# Minibinder trials against a VapC family ribonuclease toxin

The target was a TA system VapC family ribonuclease toxin from Prosthecobacter sp.

Target sequence: MIFIDANLLIYAVNADAPLHLHAKTWVQETLNGHRGPVALSWFSLVAFVRIITNSRIIIAPRSLDEALQLVNAWLTLPAVRLIEPGPGHAHHFEAICRATKAHGNLVTDAHLAALAIEHDLELASCDTDFARFPGLRWINPLQNLE

Starting binder: GLSAFERFLERVEGEKDPDAAIRLLQKEARKGRSVKNPKKRKKLYKLARKYMSDDDADDLVKMHKAQ

In silico complex, binder last:
């Protein structure tokens, strides 16, 4: 089962992103179940809303209403599964943080990696920092599209 | 001579209007080339921190890093 990182969601929604059309197509197909069930987490959804509405980061930001409408629409899709940290999350998170000597913002990536490992998911992200996490199954849907 | 990226850095440093400086930073990060290069990404982050929070600057440079 694929677990989608916030940056792919942002690229799929932000028409100004360099690989927007590819991200949009891939994300739409995946959320509509073309690759089976697909996982989202509130951690990624919160990051999506925070970034896509921020005029300091996004040249043409979405309104809060638009961002929330998109999140609600995604959560109603039949293929989408909302995942959360379970009882094993702390163990996976600690193991990953220690193995990578994570600090600062890499700790945020370690949380996503721990979620993916805990739920036996494949993390889809265009952030190459995820190659650093042992035991993480990671794919970059936008790789080699430049 | 100065590279295109070095000219960009000088242009931002010389910009009097903080909102215009932010727009220049956004456009450079969106291009992807600067944020894929670790040295340029670090310089872009340090410059962005002059105009926005550390968290916003980090999000700005990381969002386009992977394309």
């Amino acid at each position: 089962m694929i677990f989608i990182d916030a940056n792919l969601l942002i690229y799929a929604v932000n028409a100004d992103a360099p690989l927007h059309l590819h991200a949009k197509t891939w994300v739409q197909e995946t959320l509509n179940g073309h690759r089976g069930p697909v996982a989202l987490s509130w951690f990624s959804l919160v990051a999506f809303v925070r970034i896509i509405t921020n005029s300091r980061i996004i040249i043409a930001p979405r309104s809060l209403d638009e961002a929330l409408q998109l999140v609600n629409a995604w959560l109603t899709l039949p293929a989408v599964r909302l995942i959360e940290p379970g009882p094993g999350h702390a163990h996976h998170f600690e193991a990953i943080c220690r193995a990578t000597k994570a600090h600062g913002n890499l700790v945020t990536d370690a949380h996503l990696a721990a979620l993916a490992i805990e739920h036996d998911l494949e993390l889809a992200s265009c952030d190459t920092d995820f190659a650093r996490f042992p035991g993480l199954r990671w794919i970059n849907p936008l790789q080699n599209l430049e | 001579g100065l590279s295109a990226f070095e000219r960009f850095l000088e242009r931002v440093e010389g910009e009097k209007d903080p909102d215009a400086a932010i727009r220049l930073l956004q456009k450079e990060a969106r291009k992807g080339r600067s944020v894929k290069n670790p040295k340029k990404r670090k310089k872009l982050y340090k410059l962005a921190r002059k105009y926005m929070s550390d968290d916003d600057a980090d999000d700005l440079v990381k969002m386009h890093k992977a394309q």

All structures and binding changes were predicted by computer, not measured at the bench.

## Trial 1: R30W and P38E

Binder R30, in helix 2, lay against target D16, P18 and I59, while P38, in helix 3, had no lasting contact. With R30W and P38E, the binder likely ranked far above the starting design, and it became the template, the best design so far.

W30 packed against target Y11, A17 and I58 and hydrogen-bonded to the I57 backbone. Binder Q26 gained a bond to the target I58 backbone, and E38 made no contact. Tryptophan plausibly suited this hydrophobic patch, although the two replacements were not separated here.

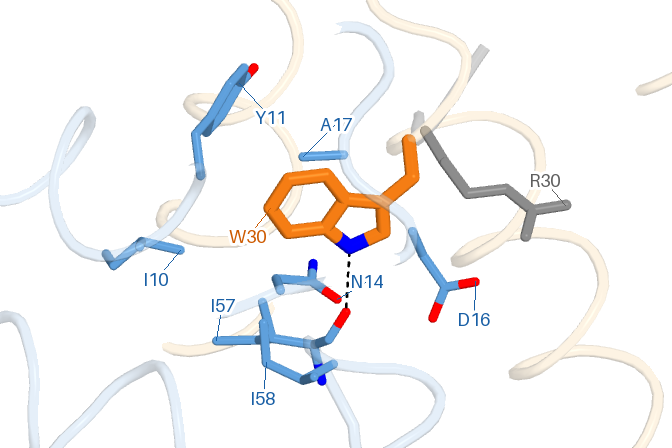
R30W near target Y11, A17, I57 and I58, with the old side chain gray, the new one orange and target residues blue. In every panel, a dashed line is a polar contact in that particular model; only those that persist from model to model count as bonds in the text.

## Trial 2: W30L

Binder W30 rested on target Y11, A17 and I58. Variant W30L had a predicted affinity far below the template's.

L30 touched target D16 and I59 instead, and the bonds from binder residues 26 and 30 to the target I58 and I57 backbone disappeared. Hydrophobicity alone seemed insufficient, as leucine lacks both the broad ring and its NH donor.

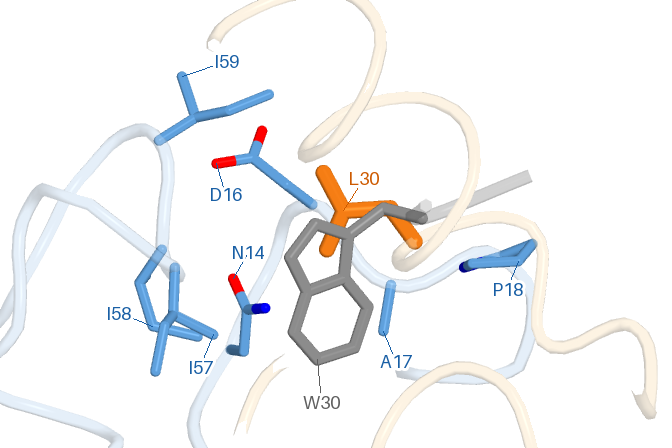
W30L near target D16, I57, I58 and I59.

## Trial 3: W30A and K65R

Binder W30 covered the patch around target Y11, and K65, in the C-terminal tail, formed a salt bridge with target D129. With both replaced, modelled binding deteriorated sharply versus the template.

A30 only grazed target N14, D16, A17 and P18, while R65 paired with D109, D127 and D129. The added salt bridges apparently could not make up for the missing ring.

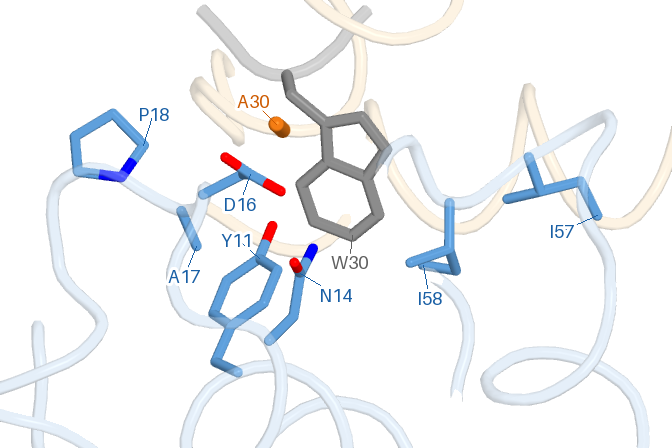
W30A near target Y11, N14, D16, A17 and P18.

## Trial 4: R33Y and K65V

Binder R33, in the loop after helix 2, paired with target E146, and K65 with target D129. With R33Y and K65V, the binder likely ranked far below the template.

Y33 found no stable partner, and V65 lay against target D127. Both positions had lost a positive charge facing an acidic residue, so either could have contributed.

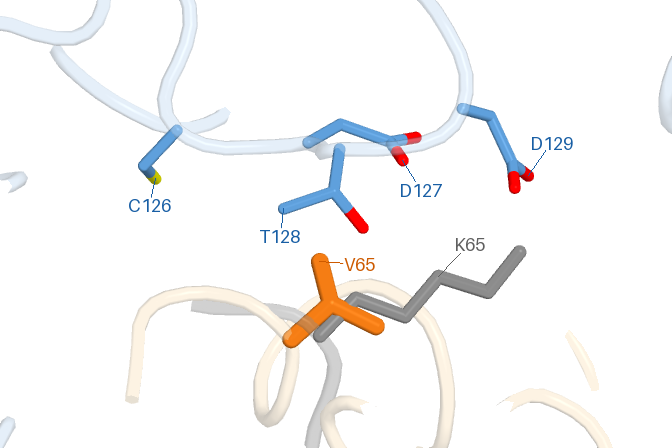
K65V near target C126, D127, T128 and D129.

## Trial 5: D56S and Q67M

Binder D56, in helix 4, hydrogen-bonded to target N54, and the terminal Q67 brushed target L19, C126, T128 and N140. The variant's computed affinity decreased relative to the template.

S56 kept the bond, and M67 packed against target Y11 and P18. However, binder D58, M63 and A66 lost contacts with target N105, Y11 and C126, respectively. The new packing may have displaced the tail, but neither replacement was isolated.

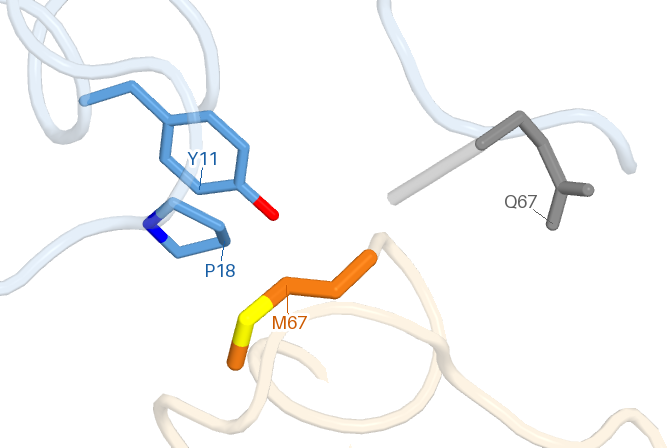
Q67M near target Y11 and P18, with the old binder overlaid on the new pose.

## Trial 6: I22Q and R23F

In helix 2, binder I22 lightly touched target R56, and R23 had no regular partner. Predicted binding deteriorated greatly on making both replacements.

Q22 packed against target R56 and F23 skimmed I59, while binder L60 came off target I57. These small changes did not readily explain so large a drop.

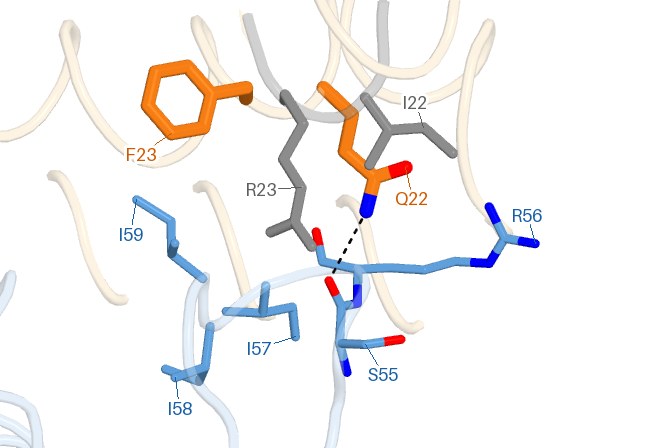
I22Q and R23F near target R56 and I59.

## Trial 7: Q26F

Binder Q26, in helix 2, hydrogen-bonded to the backbone of target S55, R56 and I58 and packed against R56, I57 and I59. With Q26F, the binder likely ranked far below the template.

The complex could not be modelled with confidence. A phenyl ring cannot reproduce the amide's hydrogen bonds, which probably anchored this target loop.

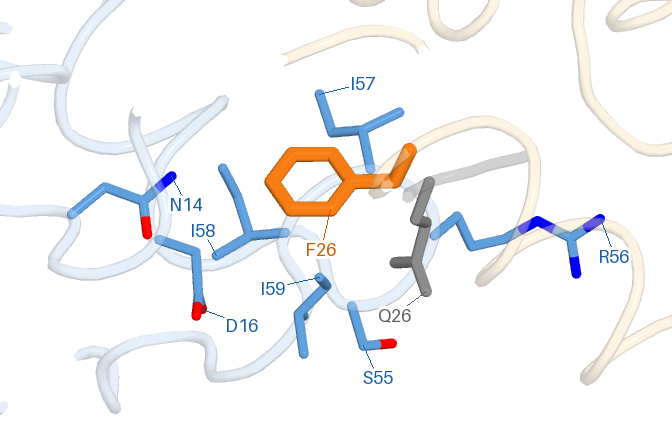
Q26F near target S55, R56, I57, I58 and I59.

## Trial 8: D56Q

Binder D56 hydrogen-bonded to target N54. Variant D56Q showed lower predicted affinity than the template.

Q56 made only glancing contact with target N54, R56 and I57. Glutamine may have been too long for the bond, and it also removed a negative charge near target R56, which D56 had paired with in the starting design.

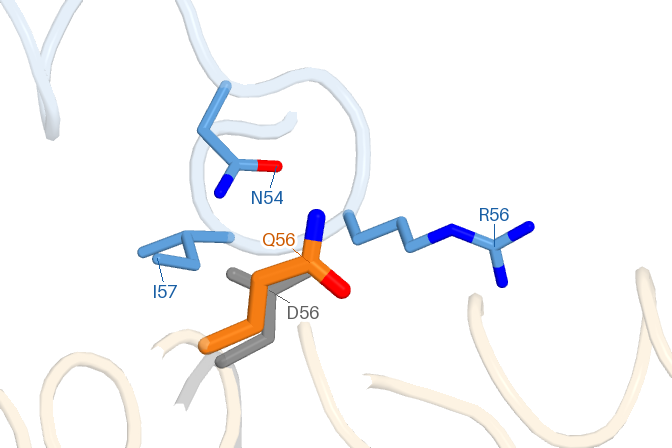
D56Q near target N54, R56 and I57.

## Trial 9: W30R

This replacement exchanged binder W30, which lay on target Y11, A17 and I58, for the original arginine while keeping E38. Computed binding fell steeply versus the template.

R30 formed a salt bridge with target D16 and touched P18, but the bonds to the target I57 and I58 backbone were gone. Since E38 could not sustain the gain alone, this pointed to W30 as the key replacement in trial 1.

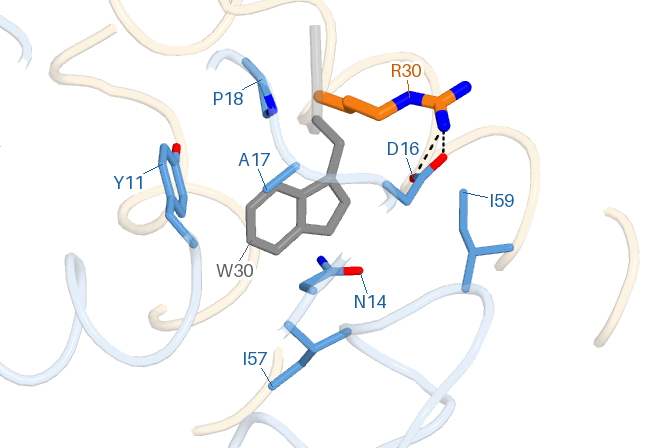
W30R near target D16, A17 and P18.

## Trial 10: Q26W and Q67S

Binder Q26 bonded to the backbone of target S55, R56 and I58, whereas Q67 met the target only lightly. With Q26W and Q67S, the binder likely ranked far beneath the template.

No reliable binding arrangement emerged. The resemblance to Q26F suggested that an aromatic ring at position 26 was again responsible, though Q67S was not tested alone.

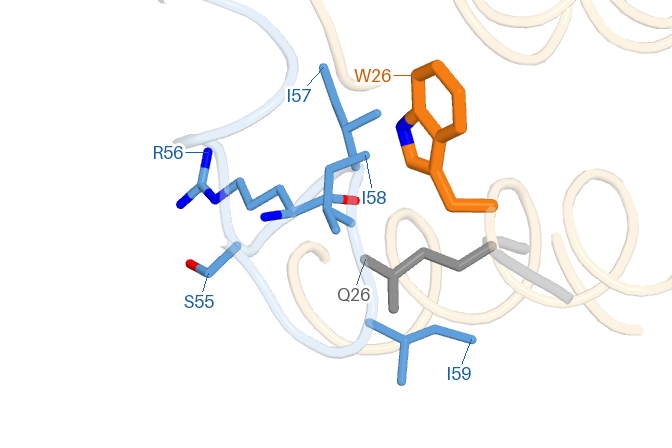
Q26W near target S55, R56, I57, I58 and I59.

## Trial 11: G32F

Binder G32, in the loop after helix 2, had no persistent target contact. For variant G32F, expected affinity dropped far below the template's.

F32 made no contact either, but the binder shifted, and its W30 left target Y11 and A17 for P18. Glycine can adopt backbone angles that other residues resist, so the replacement may have distorted the loop that positioned W30.

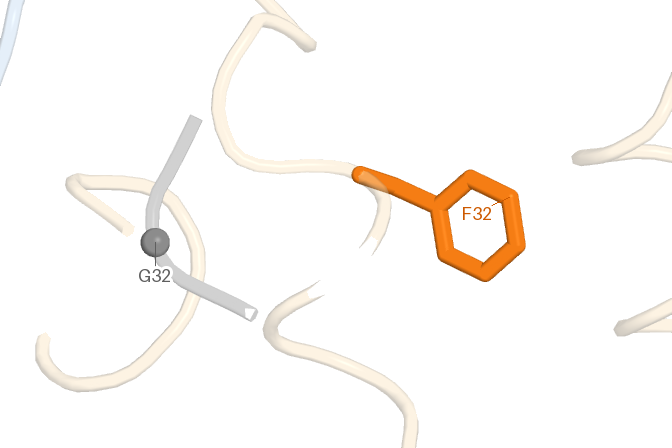
G32F, with the old binder overlaid on the new pose and no target residue close enough to show.

## Trial 12: I22R and D58S

Binder I22 grazed target R56, and D58, in helix 4, hydrogen-bonded to target N105. With both replacements, modelled binding deteriorated severely versus the template.

S58 preserved the bond, while R22 put a positive charge beside target R56, and binder L60 lost its packing on target I57. Repulsion was plausible, but would not explain trial 6, with a neutral Q22. Losing the isoleucine, or the accompanying replacements, could also have mattered.

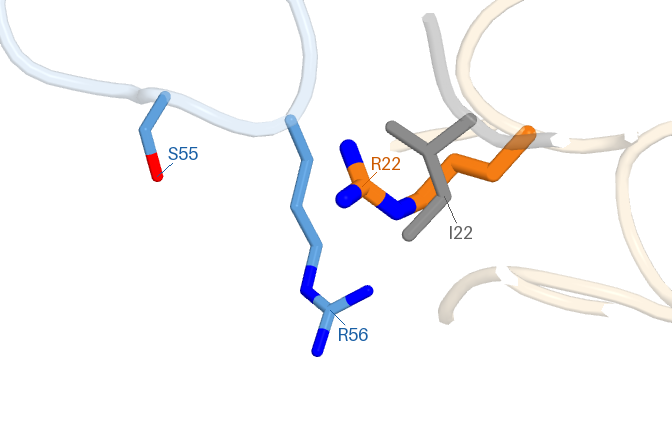
I22R near target S55 and R56.

## Trial 13: G32Y

Binder G32 lay clear of the target, two residues beyond W30. With G32Y, the binder likely ranked far below the template.

Y32 did not engage the target, and the binder again moved. Its W30 lost target Y11, A17 and the bond to the I57 backbone. Two aromatics with the same effect supported an indirect, structural role for the glycine.

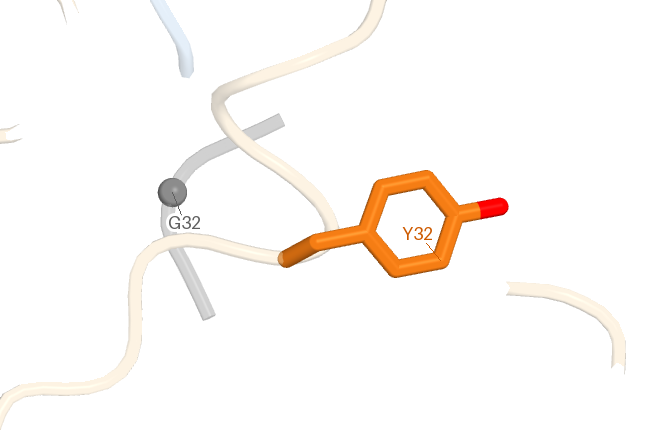
G32Y, with the old binder superimposed on the new pose and no target residue near enough to draw.

## Trial 14: D56F

The carboxylate of binder D56 accepted a hydrogen bond from target N54. Variant D56F had greatly decreased predicted affinity relative to the template.

The binder could not be placed reliably on the target. A bulky, nonpolar ring probably suited this polar site even less than glutamine had.

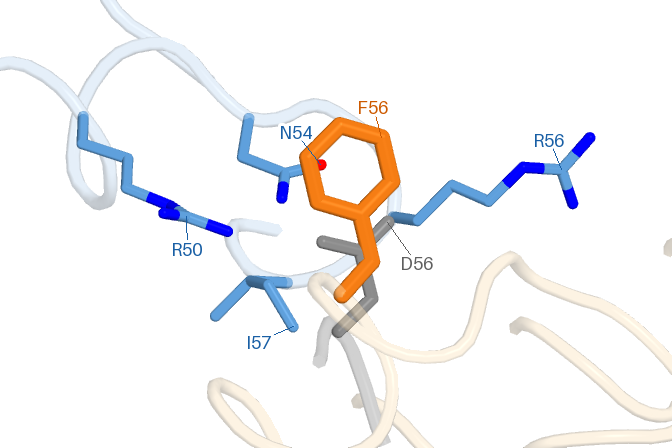
D56F near target R50, N54, R56 and I57.

## Trial 15: R33Y

Binder R33 packed against target E146 and formed a salt bridge with it. With R33Y alone, computed binding deteriorated sharply versus the template.

Y33 had no lasting contact, and binder Q26 lost its bond to the target I58 backbone. Removing the charge pair may have loosened the neighbouring helix. This replacement was enough to produce a drop like that in trial 4.

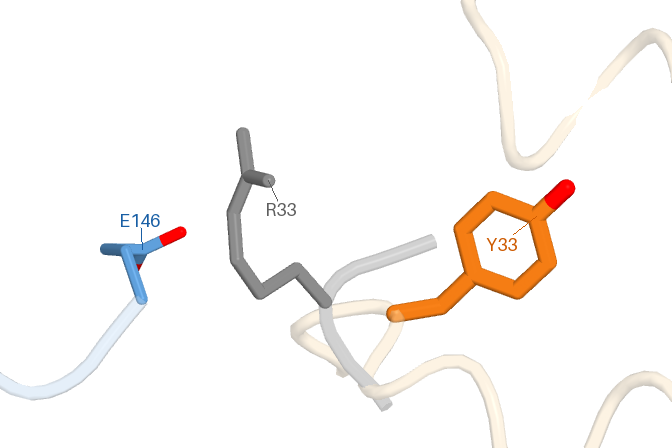
R33Y near target E146.

## Trial 16: Y51F and K65R

Binder Y51, in helix 3, just reached target R56, and K65 paired with target D129. With Y51F and K65R, the binder likely ranked alongside the template, which was retained.

F51 hydrogen-bonded to target R56 through its backbone, and R65 paired with both D127 and D129. The tyrosine hydroxyl seemed dispensable and either positive residue acceptable, which implicated W30A in trial 3.

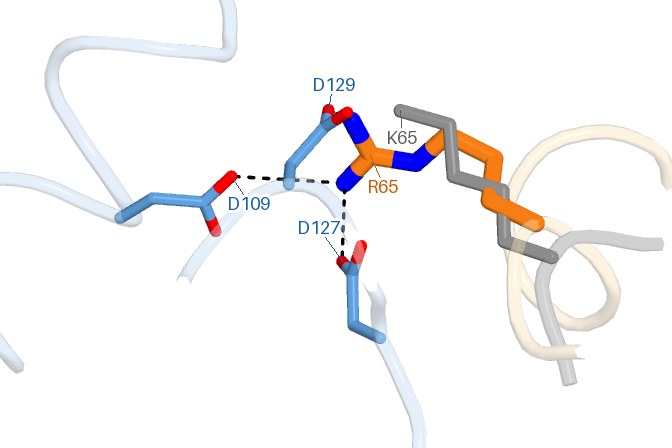
K65R near target D109, D127 and D129.

## Trial 17: K65A

Binder K65 faced the target's acidic patch and paired with D129. Variant K65A had decreased modelled affinity relative to the template.

A65 lost contact with the target. Binder R41 and K62 formed salt bridges with target D129 and D109, respectively, but apparently did not fully compensate. A positive charge at position 65 itself seemed useful.

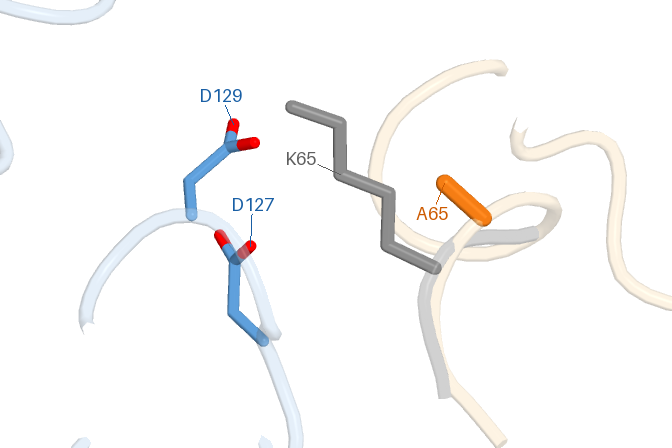
K65A near target D127 and D129.

## Trial 18: A66T

Binder A66, in the tail, packed against target Y11 and C126. With A66T, predicted binding improved over the template, and the variant took its place.

T66 touched the same two residues, so no new partner explained the gain. Its larger, branched side chain may have filled the space better or steadied the tail.

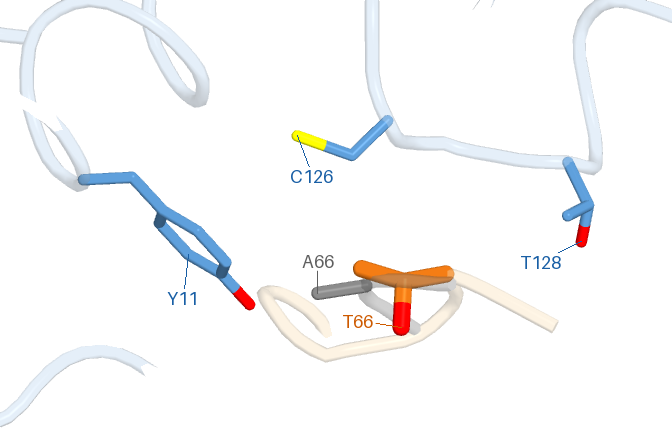
A66T near target Y11, C126 and T128.

## Trial 19: K40L and Y51W

In helix 3 of the new template, K40 had no regular target contact, and the Y51 backbone hydrogen-bonded to target R56. With K40L and Y51W, the binder likely ranked far below the template.

L40 stayed clear of the target and W51 kept the bond, but binder K62 and M63 lost their packing on target N105 and I51. Either replacement may have disturbed the binder's helices and moved helix 4.

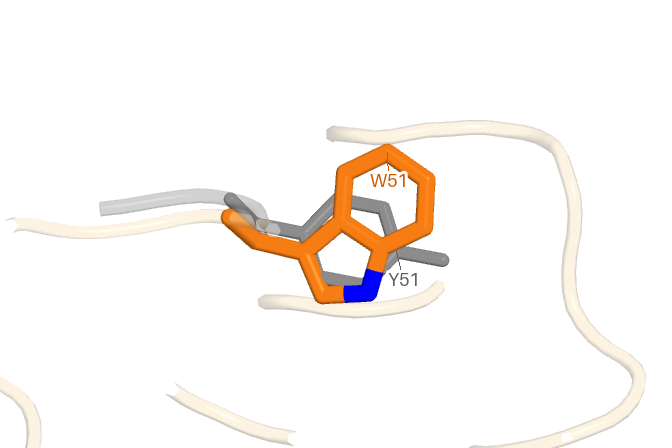
Y51W, with no target residue close enough to show.

## The final design

The best design came from trial 18 and carried R30W, P38E and A66T. It was predicted to bind far better than the starting design, with a confidently modelled interface.

Final binder: GLSAFERFLERVEGEKDPDAAIRLLQKEAWKGRSVKNEKKRKKLYKLARKYMSDDDADDLVKMHKTQ

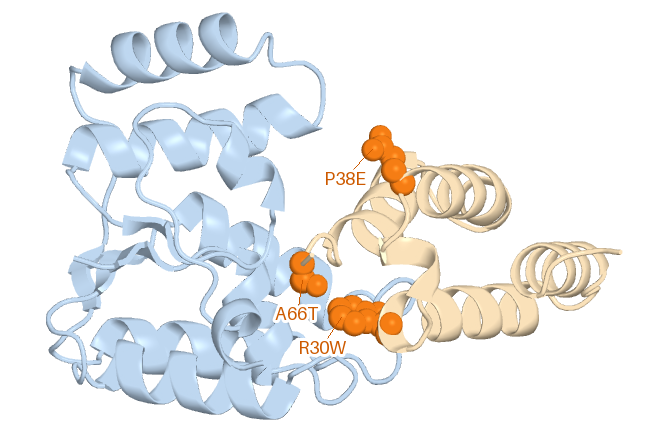
The final complex, with the target pale blue, the binder pale orange and side chains that differ from the start as orange spheres.

## What the target wants from a binder

The predictions favored two anchors on helix 2. Tryptophan at position 30 covered target Y11, A17 and I58 while bonding to the I57 backbone, and glutamine at 26 bonded to the backbone around target S55 and R56. Smaller residues or arginine at 30, and aromatics at 26, were strongly disfavored.

On helix 4, they favored a short hydrogen-bonding residue at 56, with aspartate the best tried against target N54. Binder D58 and K62 met target N105, D59 paired with target R50, and L60 and M63 packed on target I57 and I51, though none of these five was varied alone. In the tail, the models preferred lysine or arginine at 65 for target D129, and threonine over alanine at 66 against target Y11 and C126.

The predictions also favored keeping G32 and R33 rather than placing aromatics in that loop and, less certainly, keeping I22 and avoiding a positive charge beside target R56. Extra salt bridges did not reliably improve predicted binding, and even a replacement away from the target could dislodge the tryptophan anchor.